Nanobody design against a tetratricopeptide repeat protein

The most distinctive residue of this site is an aspartate at the end of a helix, where the starting nanobody's framework, CDR2 and CDR3 converge. It belongs to the target, a tetratricopeptide repeat protein from Gammaproteobacteria. All structures here, and all verdicts on whether an edit strengthens, weakens or maintains binding, are computed rather than measured.

Target sequence: MSAPHLVVDKQAAEQGDSSAQNELGVRYADGEDVPQNDRIAAIWLRKAAEQGNPSAHLNLGGVYERGQGVPQDYKLAYVWYSIATANGTIFGKTSQDNVAKKLTPAELAAAQTLAAQYFEKYQPKQ

Starting nanobody: QVQLQESGGGLVQAGGSLRLSCAASGSISSFEAVGWYRQAPGKQREFVAISRPDDIRYAGSVKGRFTISRDNAKNTVYLQMNSLEPEDTAVYYCNVRVNWGRYWGQGTQVTVSA

A model of the two together, with the target as the first chain:
Amino acid sequence: MSAPHLVVDKQAAEQGDSSAQNELGVRYADGEDVPQNDRIAAIWLRKAAEQGNPSAHLNLGGVYERGQGVPQDYKLAYVWYSIATANGTIFGKTSQDNVAKKLTPAELAAAQTLAAQYFEKYQPKQ
Amino acid sequence: QVQLQESGGGLVQAGGSLRLSCAASGSISSFEAVGWYRQAPGKQREFVAISRPDDIRYAGSVKGRFTISRDNAKNTVYLQMNSLEPEDTAVYYCNVRVNWGRYWGQGTQVTVSA
């Protein structure tokens, strides 16, 4: 039997709905009614994050921290967690602080510069 | 960091029931997702059931027969499996997602004989 919820979410995600994009990314990460696939999950989460979806900022930070579907990158994890923190997510600060401990001072400074650039670029649309 | 241990598998005749348990080393009330997956011989691992804080979902093939639940006080996730069919034969895995980390148990074998 088909999964009507998945069909609706996929259609909305393809039409640019960032909440649907974030949900579809989570479904691929969990393998819910689709073959589990970290690479596809990361693609959908990035689309949502680049549209300013706050949940996707937090989720994409986790994807980079763990290297799931993308090469592990603590600097990019810090960057996306920083945006999630600035946009008020509850767990963003804790996650940001935890990955900061894994960066050298030079890496942290570079990540902070990039976070400021990404924060301006990837705010919620409209 | 999270350790998971499944139990409750075994051999059962078609039409029977089993309850699987998954004991977790961390607080399951904080997990973003807890779920059950299964892998039959020669097939890919497939989704069975998942519990998120505000959402419970089932694969179509098990809906109405299987029920996922949690006991937060015991840090244990359950899968009640009723009306079992030979096609349910598989190794069943518990899985949790916390801060985007995924943690798997070692699996428990369920065998349903005709």
């Amino acid at each position: 039997m088909s999964a009507p919820h998945l069909v609706v979410d996929k259609q909305a995600a393809e039409q640019g709905d960032s909440s649907a994009q974030n949900e579809l990314g989570v479904r691929y990460a969990d393998g819910e009614d689709v073959p589990q696939n970290d690479r596809i999950a990361a693609i959908w989460l990035r689309k949502a994050a680049e549209q300013g979806n706050p949940s996707a900022h937090l989720n994409l930070g986790g994807v980079y921290e763990r290297g799931q579907g993308v090469p592990q990158d603590y600097k990019l994890a810090y960057v996306w967690y920083s945006i999630a923190t600035a946009n008020g997510t509850i767990f963003g600060k804790t996650s940001q602080d935890n990955v900061a401990k894994k960066l050298t001072p030079a890496e942290l400074a570079a990540a902070q510069t990039l976070a400021a650039q990404y924060f301006e670029k990837y705010q919620p649309k409209q | 960091q999270v350790q998971l241990q499944e139990s409750g598998g075994g051999l059962v005749q078609a039409g029977g029931s089993l309850r699987l348990s998954c004991a977790a080393s961390g607080s399951i009330s904080s997990f973003e997702a807890v779920g059950w997956y299964r892998q039959a011989p020669g097939k890919q691992r497939e989704f069975v059931a998942i519990s998120r804080p505000d959402d419970i979902r089932y694969a179509g093939s098990v809906k109405g027969r299987f029920t996922i639940s949690r006991d937060n006080a015991k840090n244990t996730v359950y899968l009640q499996m009723n009306s079992l069919e030979p096609e349910d034969t598989a190794v069943y895995y518990c899985n949790v997602r916390v801060n985007w980390g995924r943690y798997w148990g070692q699996g428990t074998q369920v065998t349903v004989s005709a």

Numbering runs sequentially along each chain, without an antibody scheme. The aspartate is target Asp30, in an acidic stretch with Glu32 and Asp33. The target also offers a largely nonpolar patch around Ala29, Leu45, Gly62 and Val63, with Asn59, Arg66 and Gln68 nearby. Each step edits the current lead, meaning the best nanobody so far, and is compared with it.

1. R52Q and Y103W change a CDR2 arginine that forms salt bridges with target Asp30 and Glu32, and a CDR3 tyrosine that hydrogen-bonds to target Arg66. Computed binding goes down, and both edits are dropped. The variant cannot be placed reliably, so its contacts are unknown. Losing a positive charge beside acidic residues is a plausible cause, though the bulkier tryptophan may contribute.

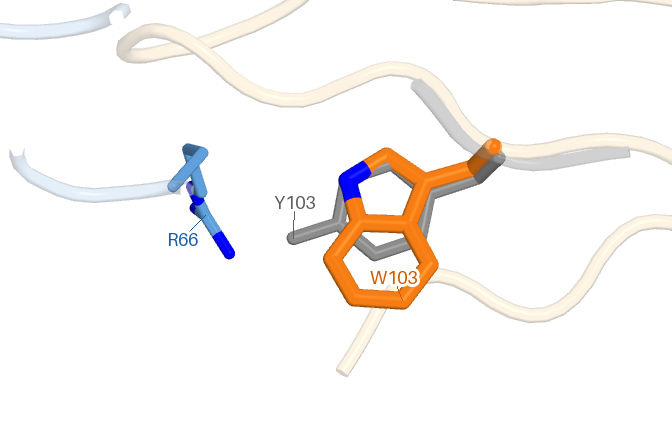
Y103W and target Arg66, with the variant overlaid on the earlier pose, the old side chain in gray, the new one in orange and the target in blue. Here and below, any dashes link polar atoms that lie close in one sampled model; some don't hold up in repeat predictions, and the text doesn't count them.

2. G101N adds a side chain in CDR3, where the glycine only grazes target Arg66. The edit is predicted to be damaging. No dependable pose emerges, so contacts cannot say what is unfavorable about the asparagine.

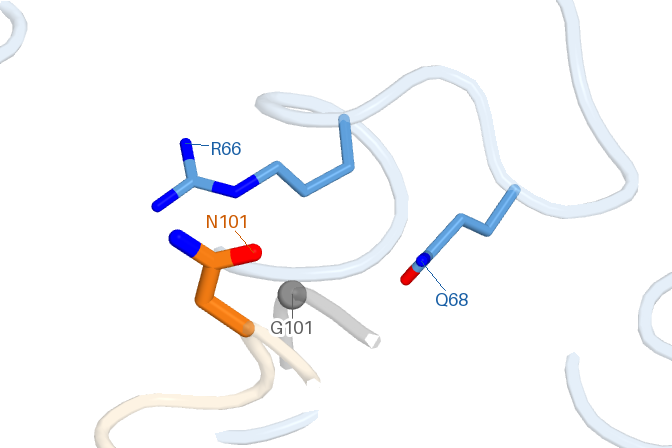
G101N beside target Arg66 and Gln68.

3. I50Y enlarges a CDR2 residue resting against target Asp30, while Y103S removes the tyrosine that hydrogen-bonds to target Arg66. Predicted affinity decreases. The new arrangement is uncertain: tyrosine might crowd Asp30, or serine might fall short of Arg66. Neither this step nor step 1 isolates the role of binder Tyr103.

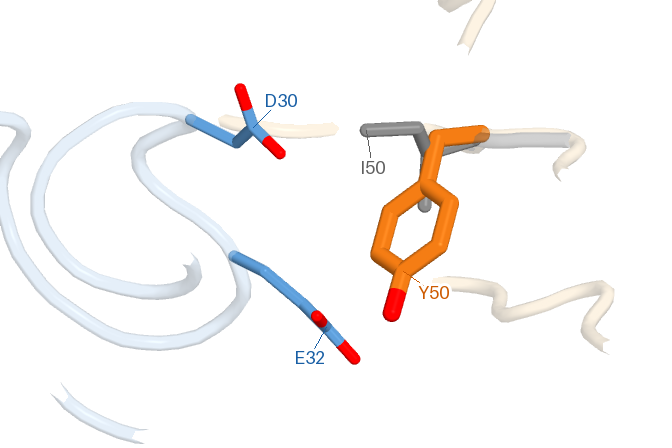
I50Y overlaid on the earlier pose, with target Asp30 and Glu32.

4. R52N and R97N turn binder arginines into short, neutral amides. Arg52 pairs with target Asp30 and Glu32, and Arg97 reaches Asp30 from CDR3. The result is a large predicted loss, with no trustworthy pose. Most likely the aspartate is left without the positive partners that offset the cost of taking it out of water.

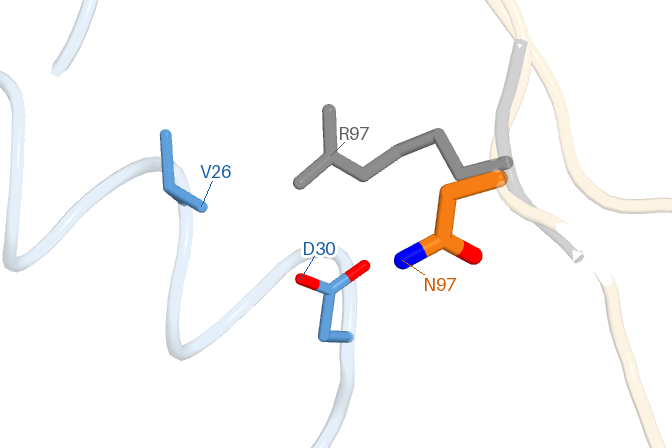
R97N overlaid on the earlier pose, with target Val26 and Asp30.

5. R97L alone puts a hydrophobic side chain in place of the arginine's salt bridge to target Asp30. By the model, this variant is far less likely to bind, and its placement is unresolved. Changing this position is thus enough for a large effect, presumably because leucine offers a carboxylate neither charge nor hydrogen bonds.

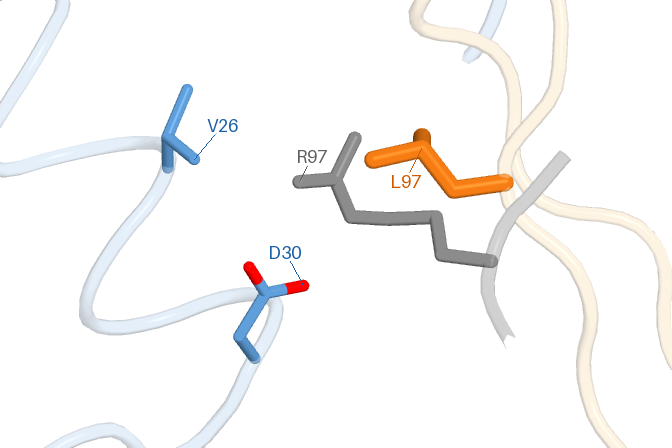
R97L near target Val26 and Asp30.

6. V34A trims a CDR1 residue that has no stable contact with the target. The edit is predicted to be tolerated, with about the same result as the current lead, and is not adopted. Ala34 also stays off the target, although binder Trp100 gains a hydrogen bond to target Asn59 and a backbone hydrogen bond to target Gln68. Extra contacts in a model need not add up to a better design.

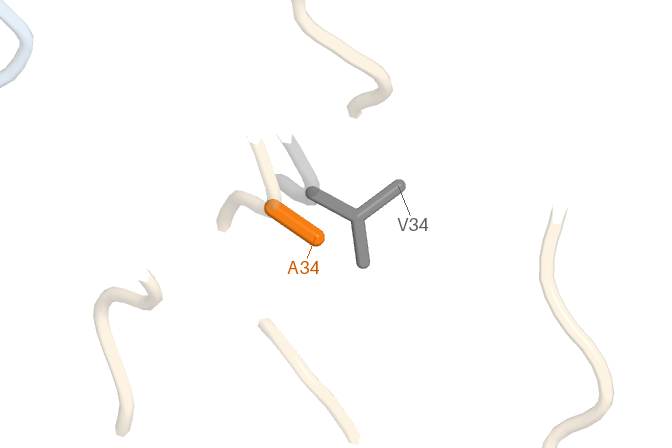
V34A, with no target residue close enough to draw.

7. R97S substitutes a small hydroxyl side chain for the CDR3 arginine paired with target Asp30. Computed binding drops sharply, and no convincing complex is found. Since polar serine fares as poorly as leucine, polarity alone seems insufficient here. The position probably needs arginine's charge, its reach, or both.

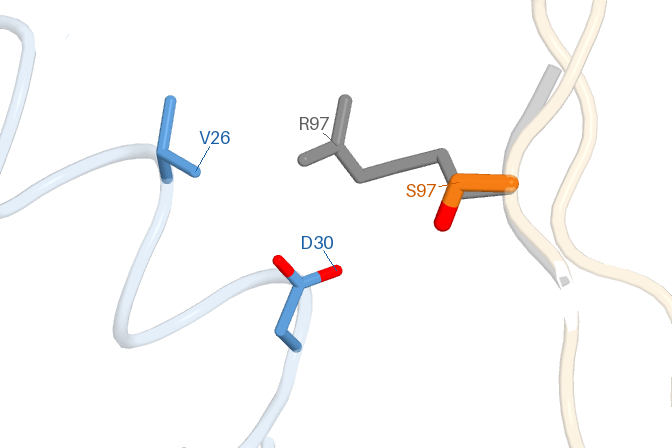
R97S overlaid on the earlier pose, with target Val26 and Asp30.

8. R57S alters a CDR2 arginine with mixed surroundings: it forms a salt bridge with target Glu32 but lies near the like charge of target Arg27. The outcome is a predicted loss. Without a reliable pose the reason is an inference, but the attraction to Glu32 appears to be worth more than relief from the repulsion.

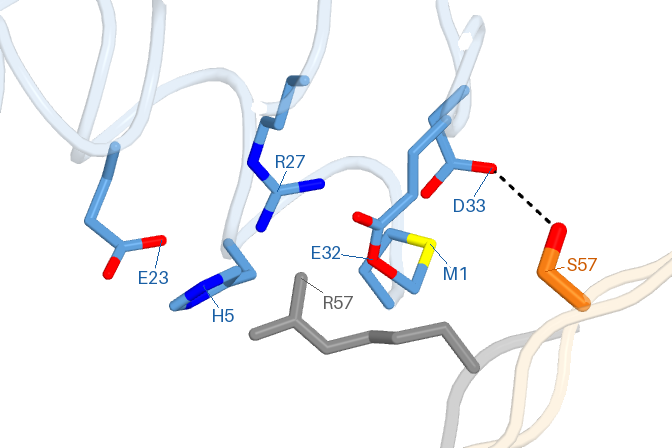
R57S with nearby target residues, including Glu23, Arg27, Glu32 and Asp33.

9. W100F shrinks the CDR3 tryptophan that lies against target Ala29, Leu45, Asn59, Gly62, Val63 and Gln68. Predicted affinity falls, leaving the starting design as the current lead. The variant's contacts are undetermined. Phenylalanine is still aromatic, but its smaller ring probably covers less of this broad patch than the indole does.

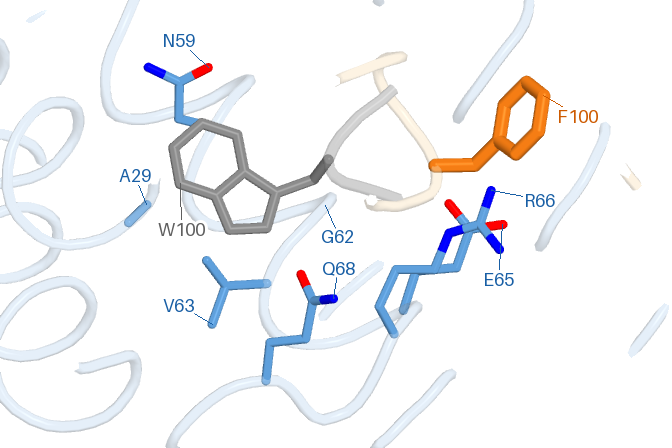
W100F overlaid on the earlier pose, with target residues including Ala29, Asn59, Val63 and Gln68.

10. D55N neutralizes a CDR2 aspartate that makes no lasting contact with the target. Computed binding goes up, and the variant becomes the current lead. Asn55 has no steady contact either, while binder Trp100 gains a backbone hydrogen bond to target Gln68. That bond also appears in step 6 without benefit, so it is a weak explanation. Removing a negative charge may instead ease longer-range repulsion from the acidic site.

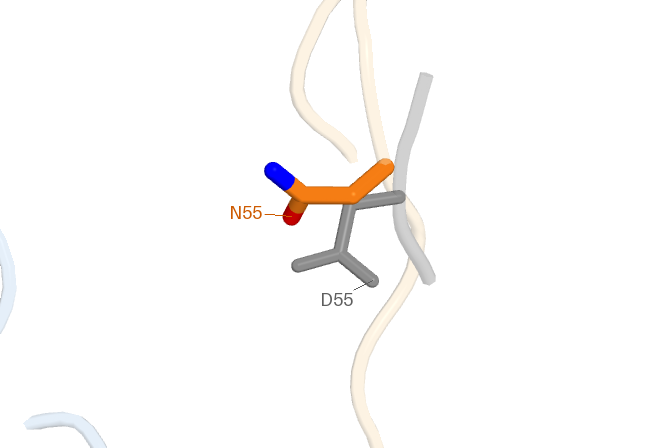
D55N, with no target residue near enough to show.

11. G101N is now applied on top of D55N, where the glycine lightly brushes target Arg66 and Gln68. The model rates this variant less likely to bind, and the glycine stays. Asn101 does settle against Arg66, so touching that residue is not sufficient. The amide may give up favorable interactions with water without gaining a hydrogen bond in return.

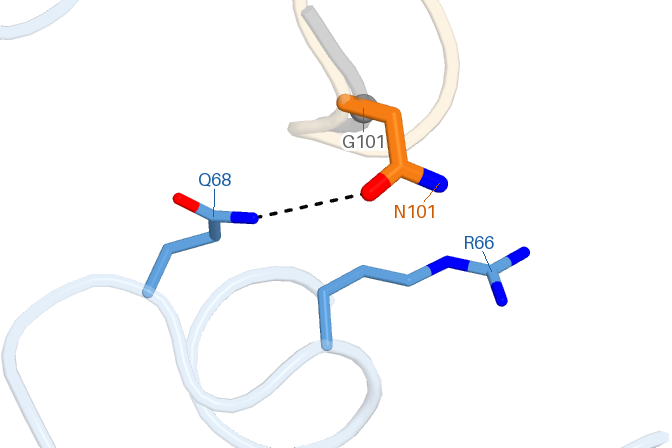
G101N with target Arg66 and Gln68.

12. I56T changes a CDR2 residue with no persistent target contact, and G101L replaces the glycine that skims target Arg66 and Gln68. The pair is predicted to be advantageous, and both edits join the current lead. Thr56 remains off the interface, Leu101 rests against Arg66, and binder Arg102 gains a hydrogen bond to Gln68. Leucine may suit the hydrocarbon stem of Arg66 better than asparagine does, but the share of each edit is unknown.

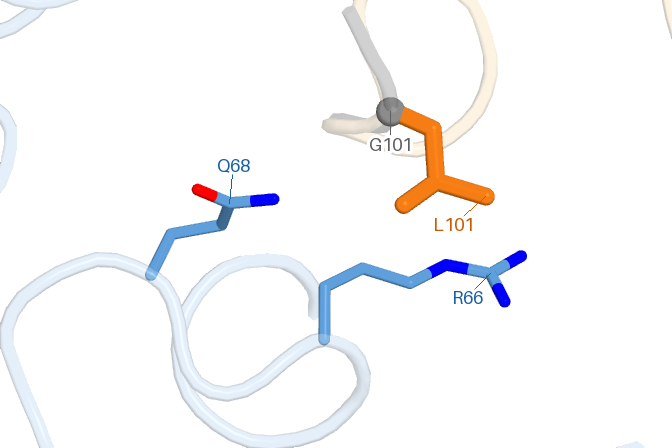
G101L with target Arg66 and Gln68.

13. V34A is made in the updated lead, where this CDR1 valine still lacks a steady target contact. Predicted affinity increases, and the edit is carried forward. Ala34 gains no contact, so the interface does not explain the result. A subtle change in how the nanobody supports its loops is possible. Comparison with step 6 shows that an edit's computed effect can depend on the surrounding sequence.

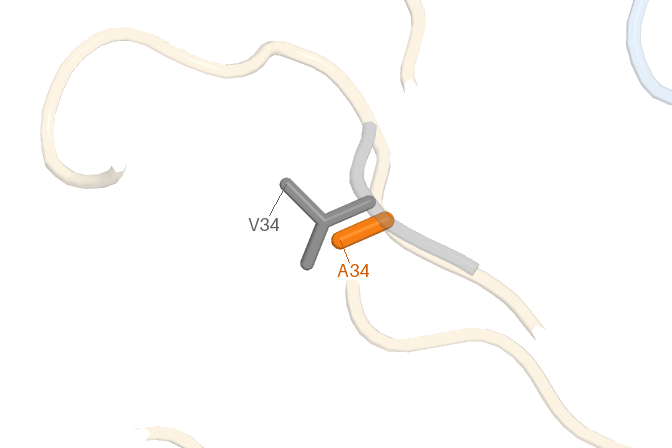
V34A, with no target residue within drawing distance.

14. A59R lengthens a CDR2 residue that just reaches target Asp33. W100L replaces the tryptophan that covers the nonpolar patch and makes a backbone hydrogen bond to target Gln68. Together they bring a large predicted loss and are discarded, with no clear binding pose. Step 9 makes the missing indole a likely cause, although the new arginine could also interfere.

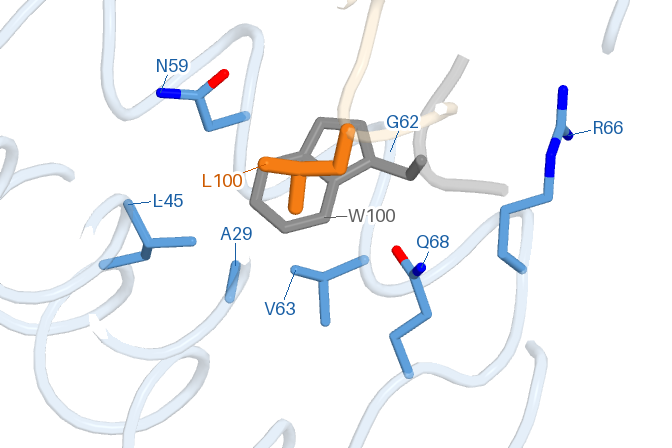
W100L among target residues including Ala29, Leu45, Val63 and Gln68.

15. A59I changes the same alanine at the edge of target Asp33. R102K changes a CDR3 arginine that forms a salt bridge with target Asp38 and hydrogen-bonds to target Gln68 and the Ala29 backbone. Computed binding goes down steeply, and the complex is poorly defined. Lysine keeps the charge but lacks the flat guanidinium group that donates hydrogen bonds in several directions. That may matter, yet both variants at position 59 fare badly, so the isoleucine cannot be excluded.

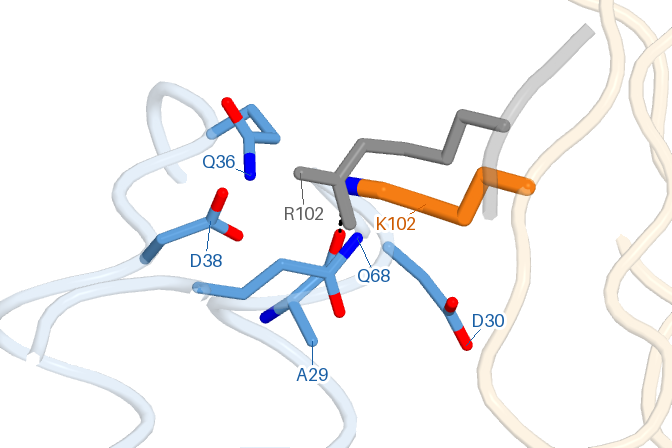
R102K with target Ala29, Asp30, Gln36, Asp38 and Gln68.

16. R52N and R57H both fall in CDR2. In the current lead, Arg52 pairs with target Asp30 and Glu32 and leans on Val26, while Arg57 pairs with target Glu23 and Glu32, still close to Arg27. The combination is predicted to be severely damaging and yields no credible pose. Asparagine is neutral and histidine mostly so, which probably leaves these acidic groups short of partners.

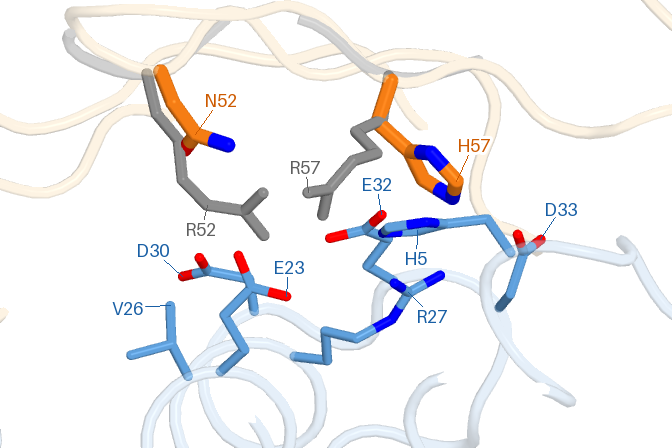
R57H and R52N overlaid on the earlier pose, with target residues including Glu23, Arg27, Asp30 and Glu32.

17. W100I and L101D alter neighbors in CDR3, the first lying across the target's nonpolar patch and the second against target Arg66. Predicted affinity decreases greatly. An aspartate could in principle pair with Arg66, but there is no reliable structure to support that. Isoleucine probably fits the tryptophan's place poorly, and an added negative charge may be unwelcome at a generally acidic site.

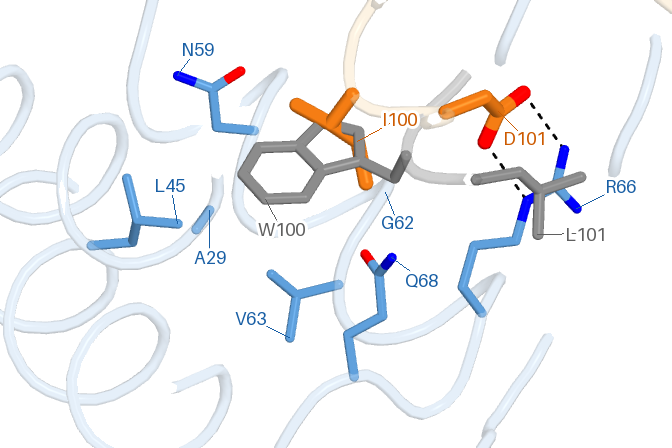
W100I and L101D with target residues including Leu45, Val63, Arg66 and Gln68.

18. R97F puts an aromatic ring where arginine pairs with target Asp30, and W100T puts a small polar residue where tryptophan spans the nonpolar patch. The variant is much less likely to bind, by the model, and cannot be positioned with confidence. Each position has already proved sensitive on its own, so both edits plausibly contribute.

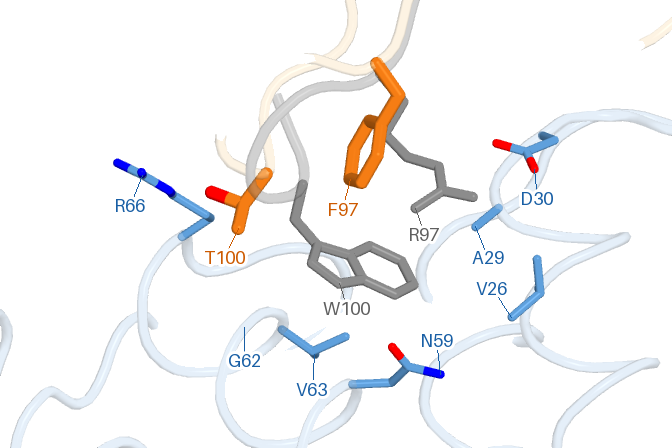
W100T and R97F overlaid on the earlier pose, with target residues including Ala29, Asp30, Asn59 and Val63.

19. N99G removes the side chain of a CDR3 residue that makes a backbone hydrogen bond to target Arg66, and W100F reduces the ring on the nonpolar patch. A large predicted loss follows, and the current lead stands. The new contacts cannot be established. Glycine could keep a backbone bond but may loosen the loop, compounding the effect of the smaller ring. The loss exceeds that in step 9, though the background differs too.

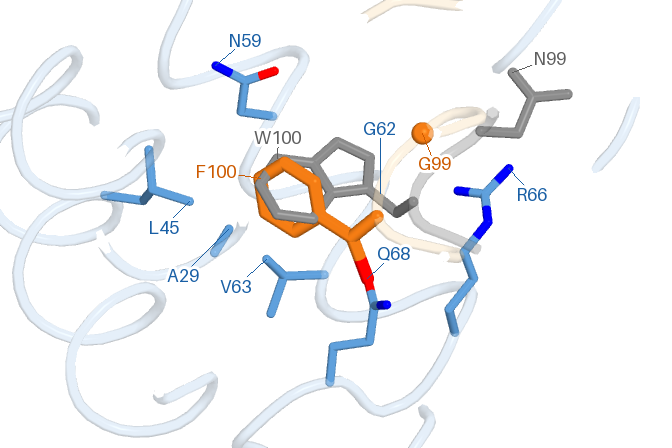
W100F and N99G with target residues including Ala29, Leu45, Val63 and Arg66.

The best design overall is the one from step 13, carrying V34A, D55N, I56T and G101L. Its computed binding is far better than that of the starting nanobody, and its interface is predicted with moderate confidence.

Final sequence: QVQLQESGGGLVQAGGSLRLSCAASGSISSFEAAGWYRQAPGKQREFVAISRPDNTRYAGSVKGRFTISRDNAKNTVYLQMNSLEPEDTAVYYCNVRVNWLRYWGQGTQVTVSA

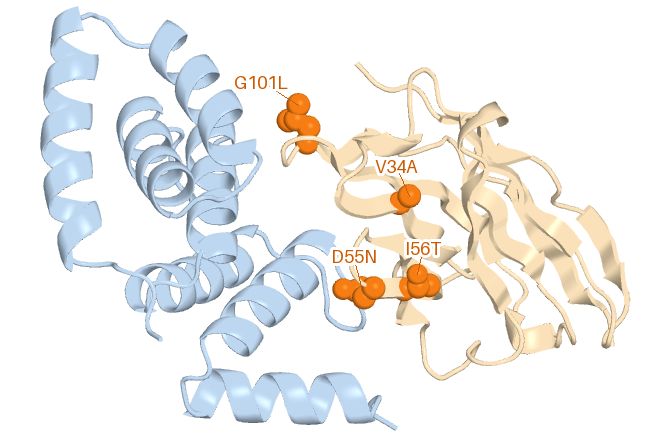
The whole final complex, with the target in pale blue, the binder in pale orange and the side chains that differ from the start as orange spheres.

For this target, the predictions favor long, positive side chains facing the acidic surface. Binder Arg97 pairs with target Asp30, Arg52 with Asp30 and Glu32, and Arg57 with Glu23 and Glu32. Binder Arg102 adds a salt bridge to target Asp38, along with hydrogen bonds. The evidence is most direct for Arg97 and Arg57, since Arg52 and Arg102 change only alongside other edits. Around them, binder Tyr37 hydrogen-bonds to the Asp30 backbone, Ile50 lies against Asp30, and Phe47 covers target Glu32 and Asp33.

On the nonpolar patch, the predictions favor tryptophan at binder position 100, where even phenylalanine falls short. Next to it, leucine at 101 rests against target Arg66, with the caveat that its predicted gain is shared with Thr56. Away from direct contact, they prefer neutral asparagine to aspartate at 55 and, in the final background, alanine to valine at 34.

The changes to avoid, by the same predictions, are neutralizing the interface arginines, shrinking Trp100 and placing asparagine at 101. Larger residues at binder positions 50 and 59, glycine at 99, aspartate at 101, lysine at 102 and replacements for Tyr103 are suspect, though each appears only in a pair. Every predicted gain here leaves the arginines and the tryptophan in place and adjusts the positions around them.